Designing an antibody Fv against MoaE

The target was the molybdenum cofactor biosynthesis protein MoaE from Bdellovibrio: MGFIHCEITHEVLSPAKSWDLLQNNTQGAIIWFLGNVRDHNEGQKVTAITYEGISVLGENTLKKICEECHDKWGPDLDFVVVHRVGTLLVGETSIIIGVASPHRVAAYESSRYIIEQIKLRLPIWKKEHYASGKEAWLRGNSLNG

The starting design was an antibody Fv: VH: EVQLVQSGAEVKKPGASVKVSCKASGYTFTDYGMYWVRQAPGQGLEWIGEILPQSGETNFNEKFKSRATLTVDTSTSTAYLELSSLRSEDTAVYYCARIPFFDYWGQGTLVTVSS VL: DIQMTQSPSSLSASVGDRVTITCKASQNVDLFLAWFQQKPGKAPKGLIRSADTLESGVPSRFSGSGSGTDFTLTISSLQPEDFATYYCQQLNNLPLTFGQGTKVEIK

Folding the sequences together gives this model.
Amino acid sequence: MGFIHCEITHEVLSPAKSWDLLQNNTQGAIIWFLGNVRDHNEGQKVTAITYEGISVLGENTLKKICEECHDKWGPDLDFVVVHRVGTLLVGETSIIIGVASPHRVAAYESSRYIIEQIKLRLPIWKKEHYASGKEAWLRGNSLNG
Amino acid sequence: EVQLVQSGAEVKKPGASVKVSCKASGYTFTDYGMYWVRQAPGQGLEWIGEILPQSGETNFNEKFKSRATLTVDTSTSTAYLELSSLRSEDTAVYYCARIPFFDYWGQGTLVTVSS
Amino acid sequence: DIQMTQSPSSLSASVGDRVTITCKASQNVDLFLAWFQQKPGKAPKGLIRSADTLESGVPSRFSGSGSGTDFTLTISSLQPEDFATYYCQQLNNLPLTFGQGTKVEIK
Repeated sequence: MGFIHCEITHEVLSPAKSWDLLQNNTQGAIIWFLGNVRDHNEGQKVTAITYEGISVLGENTLKKICEECHDKWGPDLDFVVVHRVGTLLVGETSIIIGVASPHRVAAYESSRYIIEQIKLRLPIWKKEHYASGKEAWLRGNSLNG
Repeated sequence: EVQLVQSGAEVKKPGASVKVSCKASGYTFTDYGMYWVRQAPGQGLEWIGEILPQSGETNFNEKFKSRATLTVDTSTSTAYLELSSLRSEDTAVYYCARIPFFDYWGQGTLVTVSS
Repeated sequence: DIQMTQSPSSLSASVGDRVTITCKASQNVDLFLAWFQQKPGKAPKGLIRSADTLESGVPSRFSGSGSGTDFTLTISSLQPEDFATYYCQQLNNLPLTFGQGTKVEIK
């Protein structure tokens, strides 16, 4: 069975650390997705985003999504999925998704599935901080918008 | 104004079941999760479980998993806790709370289990 | 299960005193630690989330600190309305577990 690492953390995300976790000589393809905080939303300048959530709820949801990929595309898929919580400045990485597979097709299909399911299911809330001072809590992880 | 209003006190015999309701108002019910906690008289807090109304996903304290059921009715914005096979140790005040911020709590529902 | 141990179990203090309550987790819980206040006959009230972030409407005399396994709730100048029981809860692992509580009494 493939490796699954799912994490909700306050720590700054490291693509290099996630890369090291996903190293496996039996895998032929690796797909990476990195989500970063942008400097605008709907025409307004964003200065930061605060993400909040209950880590074990989020981690369980991420694990279930990865296990669904094993059921759909085979047991030899390796996954790293990490979402940061807390206040992130523009340019900081909010989510890393890595998929390693023996075959490209399964890697791409799993990566897409994980992204789409996170949008629907991951219970993280965000507060966008605008240059205007406007704020509101909304349900949404880094992939919602 | 956000409110969580719970059903009234219950008196039950051992072996029976109880179903406590928690009606939410003042916010979009499916945007938040719902927590269930209990407190026996003179005791601390004990987590029972949680439910995410949008997906129906639940997480339980293993202690309660075989006897507890968490459900929601999104048409009425109401969460339910059902606890079966009641024992005297289940006598407690049961609370619902909105997550992830724990910013709103129900008033509590006393469940008394006595022979 | 992650065990949460609060110290002390109870304390008596005077108005104006600095009060410190500690919470120790049996395993690393990162910053996923909340503090709650409960007055007699009332539901708990969230005070602090993520170890150090005050909930809306919570007075600035309350503060939280710590990470990993060792956490502290501090009331910088105790007020009469702070008579209550305080609980920590870890939110990192299932089951979510509370400390046993700390009862704060005003002399």

The site included helical target residues S55, V56, L57, N60, T61, K64 and R121, strand residues E52 and W125, and loop residues H10, I54, P123, W137 and R139. Binder residues are marked HC (heavy chain) or LC (light chain) and numbered sequentially along each chain; unmarked residues belong to the target.

All structures and binding effects came from computational predictions of the complex, without any measurement. Each step was built on, and compared with, the best design so far, called the reference.

Step 1. Mutating F to T at HC position 101 and F to L at HC position 102 gave a predicted loss. In CDR-H3, HC F101 had rested against target E52 and W137, and HC F102 against I54. Neither replacement kept a stable contact. The smaller side chains probably left those surfaces uncovered, though this pair alone could not show which mattered.

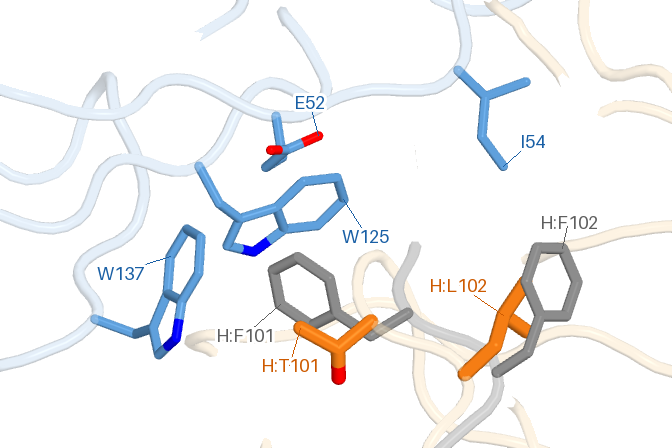
F to T at HC 101 and F to L at HC 102 near target E52, I54, W125 and W137, with old side chains gray, new ones orange and target residues blue. These views use one predicted model apiece and draw its polar contacts as dashes; the description keeps to bonds found in a majority of the models.

Step 2. With F to V at HC position 102 and L to I at LC position 31, predicted affinity stayed about level. HC V102 lost the contact with I54, while LC I31, in CDR-L1, lay against H10 as its isomer leucine had. HC P100 also gained a contact with G53. The reference was kept.

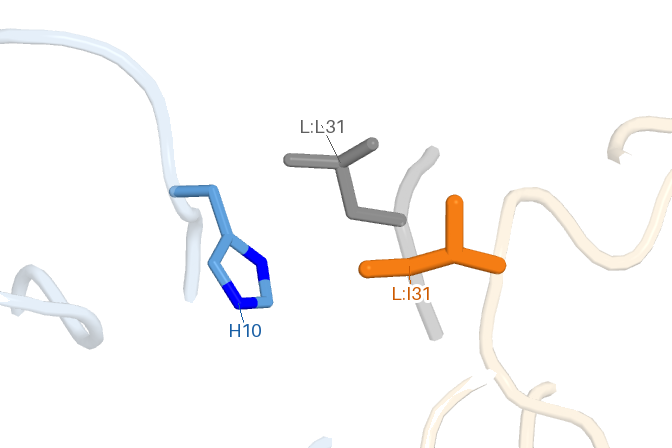
L to I at LC 31 beside target H10.

Step 3. F to L at HC position 102, on its own, made no appreciable difference to predicted binding. The I54 contact again disappeared, so it seemed dispensable, perhaps because HC I99 and LC L91 also covered that residue. By inference, the loss in step 1 came mainly from removing the ring of HC F101.

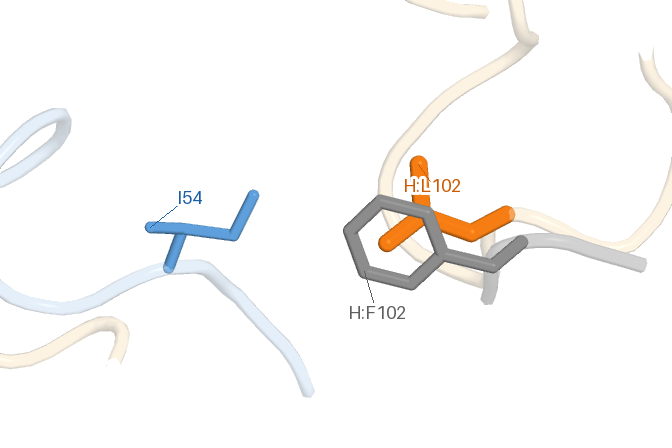
F to L at HC 102 beside target I54.

Step 4. The modelled interaction became far weaker with E to R at HC position 57 and R to S at LC position 49. HC E57, in CDR-H2, had formed a salt bridge with R121, and the framework residue LC R49 another with target E52. One mutation reversed a charge and the other removed one. The variant could not be placed reliably on the target, so lost charge pairing was a plausible cause, but neither mutation could be singled out.

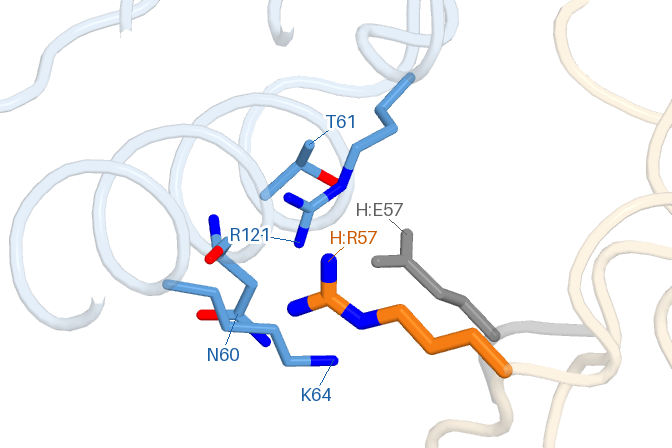
E to R at HC 57, laid onto the earlier design's pose, near target N60, T61, K64 and R121.

Step 5. L to T at LC position 96 left predicted affinity essentially unchanged. This CDR-L3 leucine had only grazed V56, and the smaller, more polar threonine made no lasting contact. Such a marginal contact apparently contributed little.

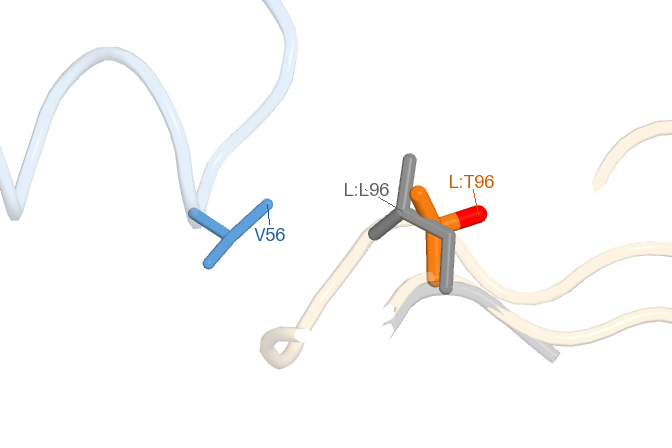
L to T at LC 96 near target V56.

Step 6. I to G at HC position 99, together with N to W at LC position 92, brought a large predicted loss. HC I99 had packed against I54, whereas LC N92 had merely brushed S55 and V56. No dependable binding orientation emerged for the variant. Glycine removed a hydrophobic side chain and may have loosened CDR-H3, while tryptophan may have crowded CDR-L3; either could have been responsible.

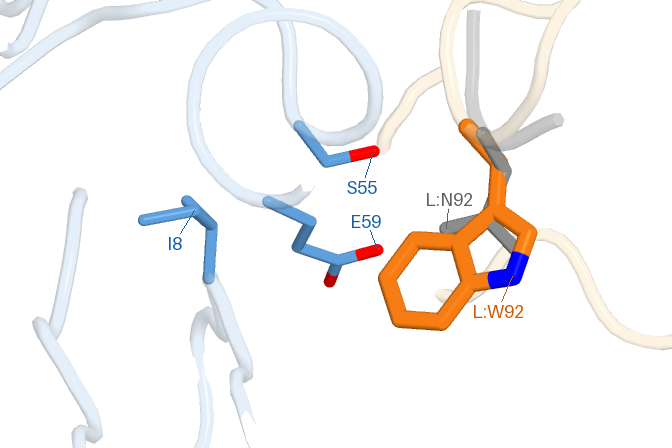
N to W at LC 92, laid onto the earlier design's pose, near target I8, S55 and E59.

Step 7. P to T at HC position 100 was predicted to weaken binding. Threonine still touched W125, as proline had. HC F101 now reached W125 too, and LC D30 gained a hydrogen bond to the H10 backbone. However, the backbone hydrogen bond from HC D31 to W125 vanished, as did the contact of HC L52 with P123. Proline restricts backbone motion and may have held CDR-H3 in a shape that seated the neighboring loops.

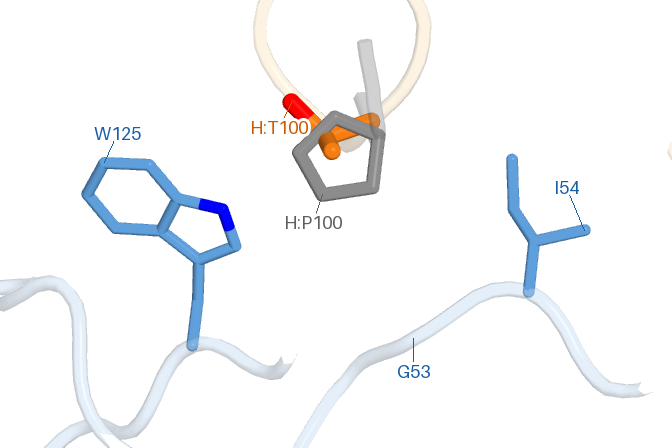
P to T at HC 100 near target G53, I54 and W125.

Step 8. Predicted binding held steady after N to D at LC position 93. Both side chains made only glancing contact with V56. They are similar in shape, and the added negative charge found no partner. The starting design remained the reference.

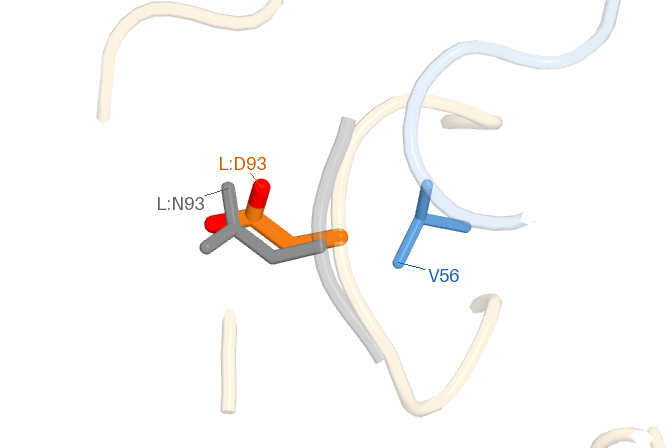
N to D at LC 93 near target V56.

Step 9. S to T at HC position 55 produced a predicted gain. Neither side chain made consistent contact with the target, and the new interaction was on the other chain, a hydrogen bond from LC D30 to T9. The added methyl group might have adjusted CDR-H2, but the contacts did not explain the result. This variant became the reference.

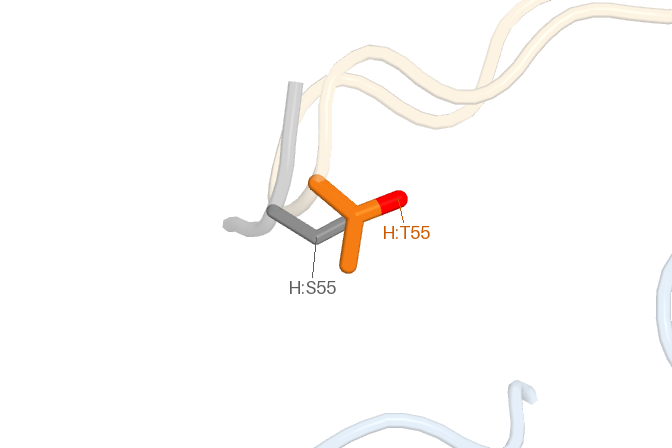
S to T at HC 55, with no target residue close enough to be drawn.

Step 10. Predicted affinity decreased with N to Y at HC position 59. The CDR-H2 asparagine had hydrogen-bonded to N60; tyrosine instead packed against L57 and N60. Hydrogen bonds from HC E57 to T61 and from LC D30 to T9 were also lost. The bulky ring seemed to disturb polar pairing along this helix, and the mutation was dropped.

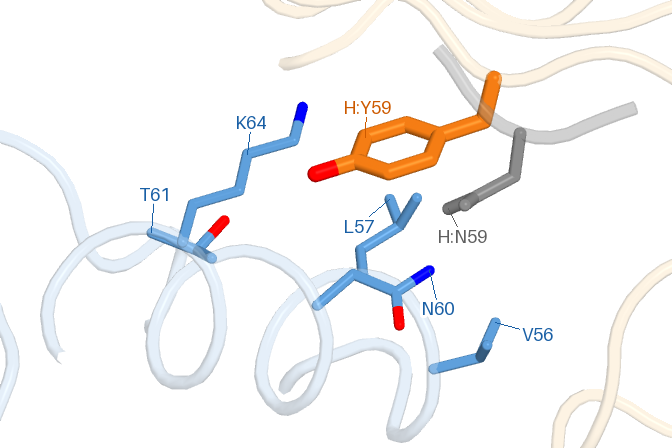
N to Y at HC 59 near target V56, L57, N60, T61 and K64.

Step 11. L to D at HC position 52 was predicted to strengthen binding. Leucine had lain against P123, while aspartate formed a salt bridge with R139. That arginine also gained a backbone hydrogen bond from HC T30 and packing from HC Q54. LC L91 picked up contact with I54, although LC D30 lost its bond to T9. A carboxylate suits arginine's positively charged guanidinium group, which probably explained the gain. HC D52 joined HC T55 in the reference.

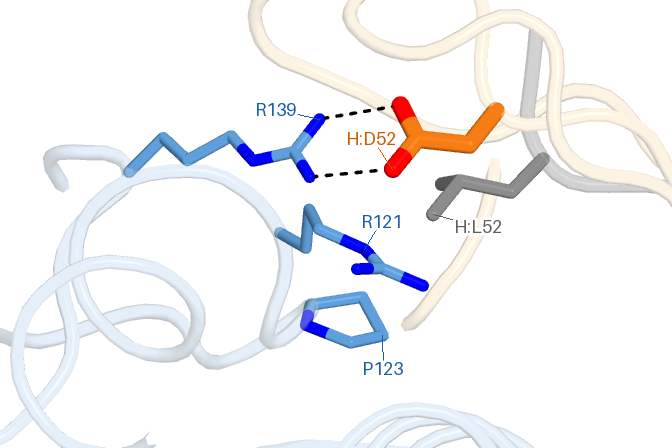
L to D at HC 52 near target R121, P123 and R139.

Step 12. F to W at LC position 32 gave neither a predicted gain nor a loss. Phenylalanine had contacted H10 and S55. The larger indole kept these and extended to I8, G53, I54 and V85, while LC S50 gained a hydrogen bond to H10. Broader contact did not mean stronger predicted binding, for reasons the contacts left unclear, and phenylalanine stayed.

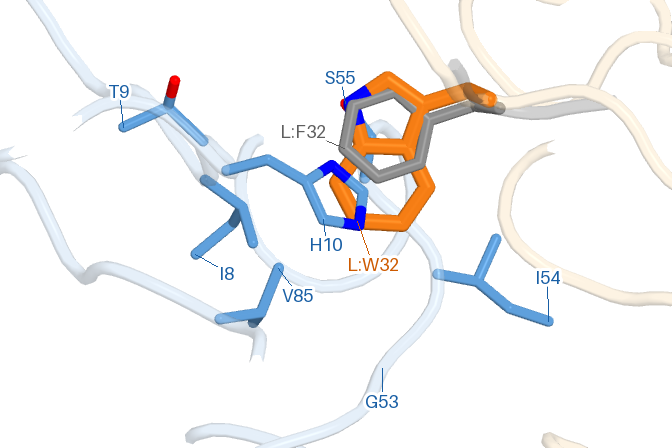
F to W at LC 32 among target I8, T9, H10, G53, I54, S55 and V85.

Step 13. The variant with S to R at LC position 50 and L to V at LC position 91 was predicted to bind worse. In CDR-L2, serine had only skimmed H10 and target E52; arginine packed against and hydrogen-bonded to H10 and formed a salt bridge with E52. Meanwhile, LC L91 had packed against I54 and made a backbone hydrogen bond to target S55, but valine just brushed I54 and V56. Those losses may have outweighed the new bonds, though the mutations were never separated. Neither was retained.

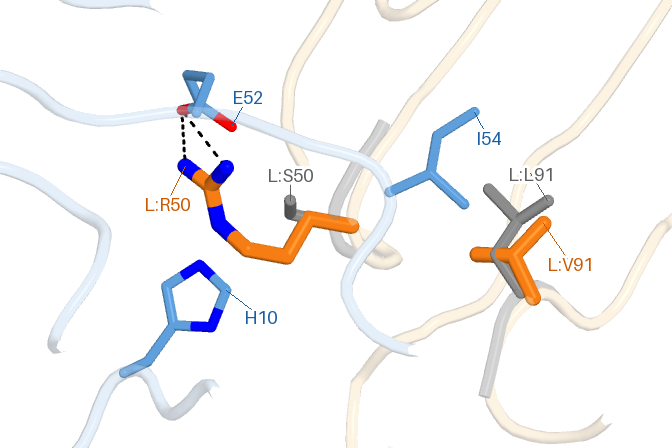
L to V at LC 91 and S to R at LC 50 near target H10, E52 and I54.

Step 14. Y to L at HC position 32 caused a steep drop in predicted affinity. This CDR-H1 residue contacted W125 before and after, and LC S50 even gained a hydrogen bond to target E52. The contacts alone did not account for the drop, but a flat aromatic ring probably fitted against tryptophan better than a branched aliphatic side chain.

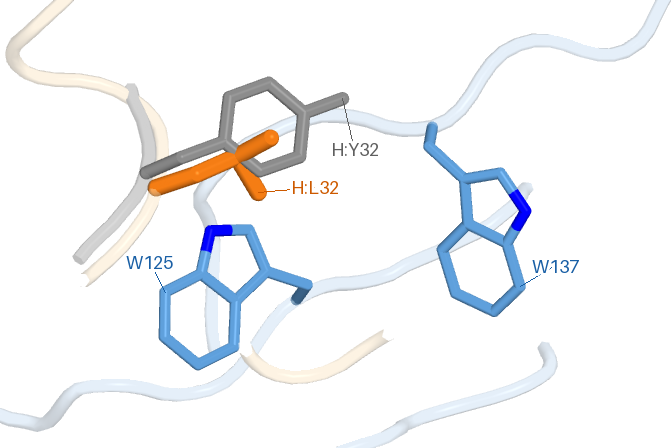
Y to L at HC 32 near target W125 and W137.

Step 15. With Y to W at HC position 32 and E to N at HC position 50, the modelled interaction got stronger. HC W32 kept the W125 contact and also reached W137, consistent with a preference for an aromatic ring. In CDR-H2, HC N50 lay against L57 as glutamate had, but without placing a charge beside that nonpolar residue. The HC T30 bond to R139 and the HC E57 salt bridge with R121 were lost. Either mutation could have supplied the gain, and both were kept.

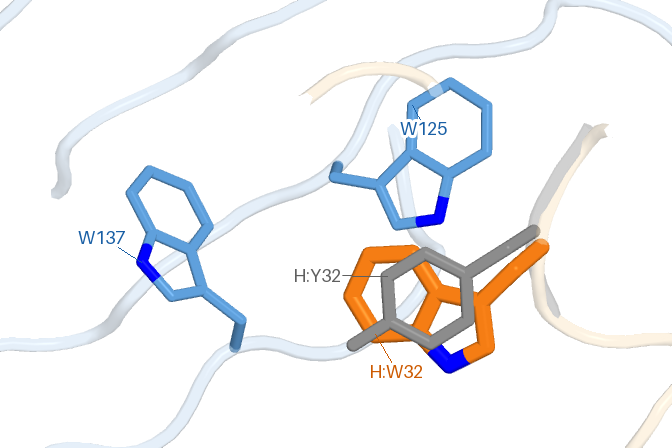
Y to W at HC 32 near target W125 and W137.

The best design overall came from step 15 and carried HC W32, N50, D52 and T55, with the light chain unchanged. It had a confidently modelled interface and was predicted to bind far better than the start: VH: EVQLVQSGAEVKKPGASVKVSCKASGYTFTDWGMYWVRQAPGQGLEWIGNIDPQTGETNFNEKFKSRATLTVDTSTSTAYLELSSLRSEDTAVYYCARIPFFDYWGQGTLVTVSS VL: DIQMTQSPSSLSASVGDRVTITCKASQNVDLFLAWFQQKPGKAPKGLIRSADTLESGVPSRFSGSGSGTDFTLTISSLQPEDFATYYCQQLNNLPLTFGQGTKVEIK

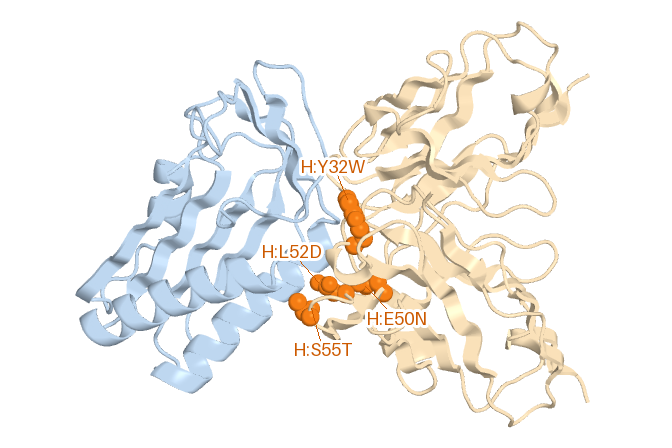
The whole final complex, with the target pale blue, the binder pale orange and side chains that differ from the start as orange spheres.

For this target, the predictions favored aromatic residues at HC 32 and HC 101 against W125 and W137, with proline at HC 100. Around I54, they supported keeping hydrophobic HC I99 and LC L91, although both were changed only in pairs. They favored aspartate at HC 52 facing R139, threonine at HC 55 for unclear reasons, and a compact amide at HC 59. Less certainly, they supported neutral asparagine at HC 50, arginine at LC 49 opposite target E52, and glutamate at HC 57, which finally paired with T61 and K64.

The substitutions tried at HC 102 and LC 31, 32, 93 and 96 made little predicted difference. The predictions argued against leucine at HC 32, threonine at HC 100 or 101, tyrosine at HC 59, and removing both original salt bridges together.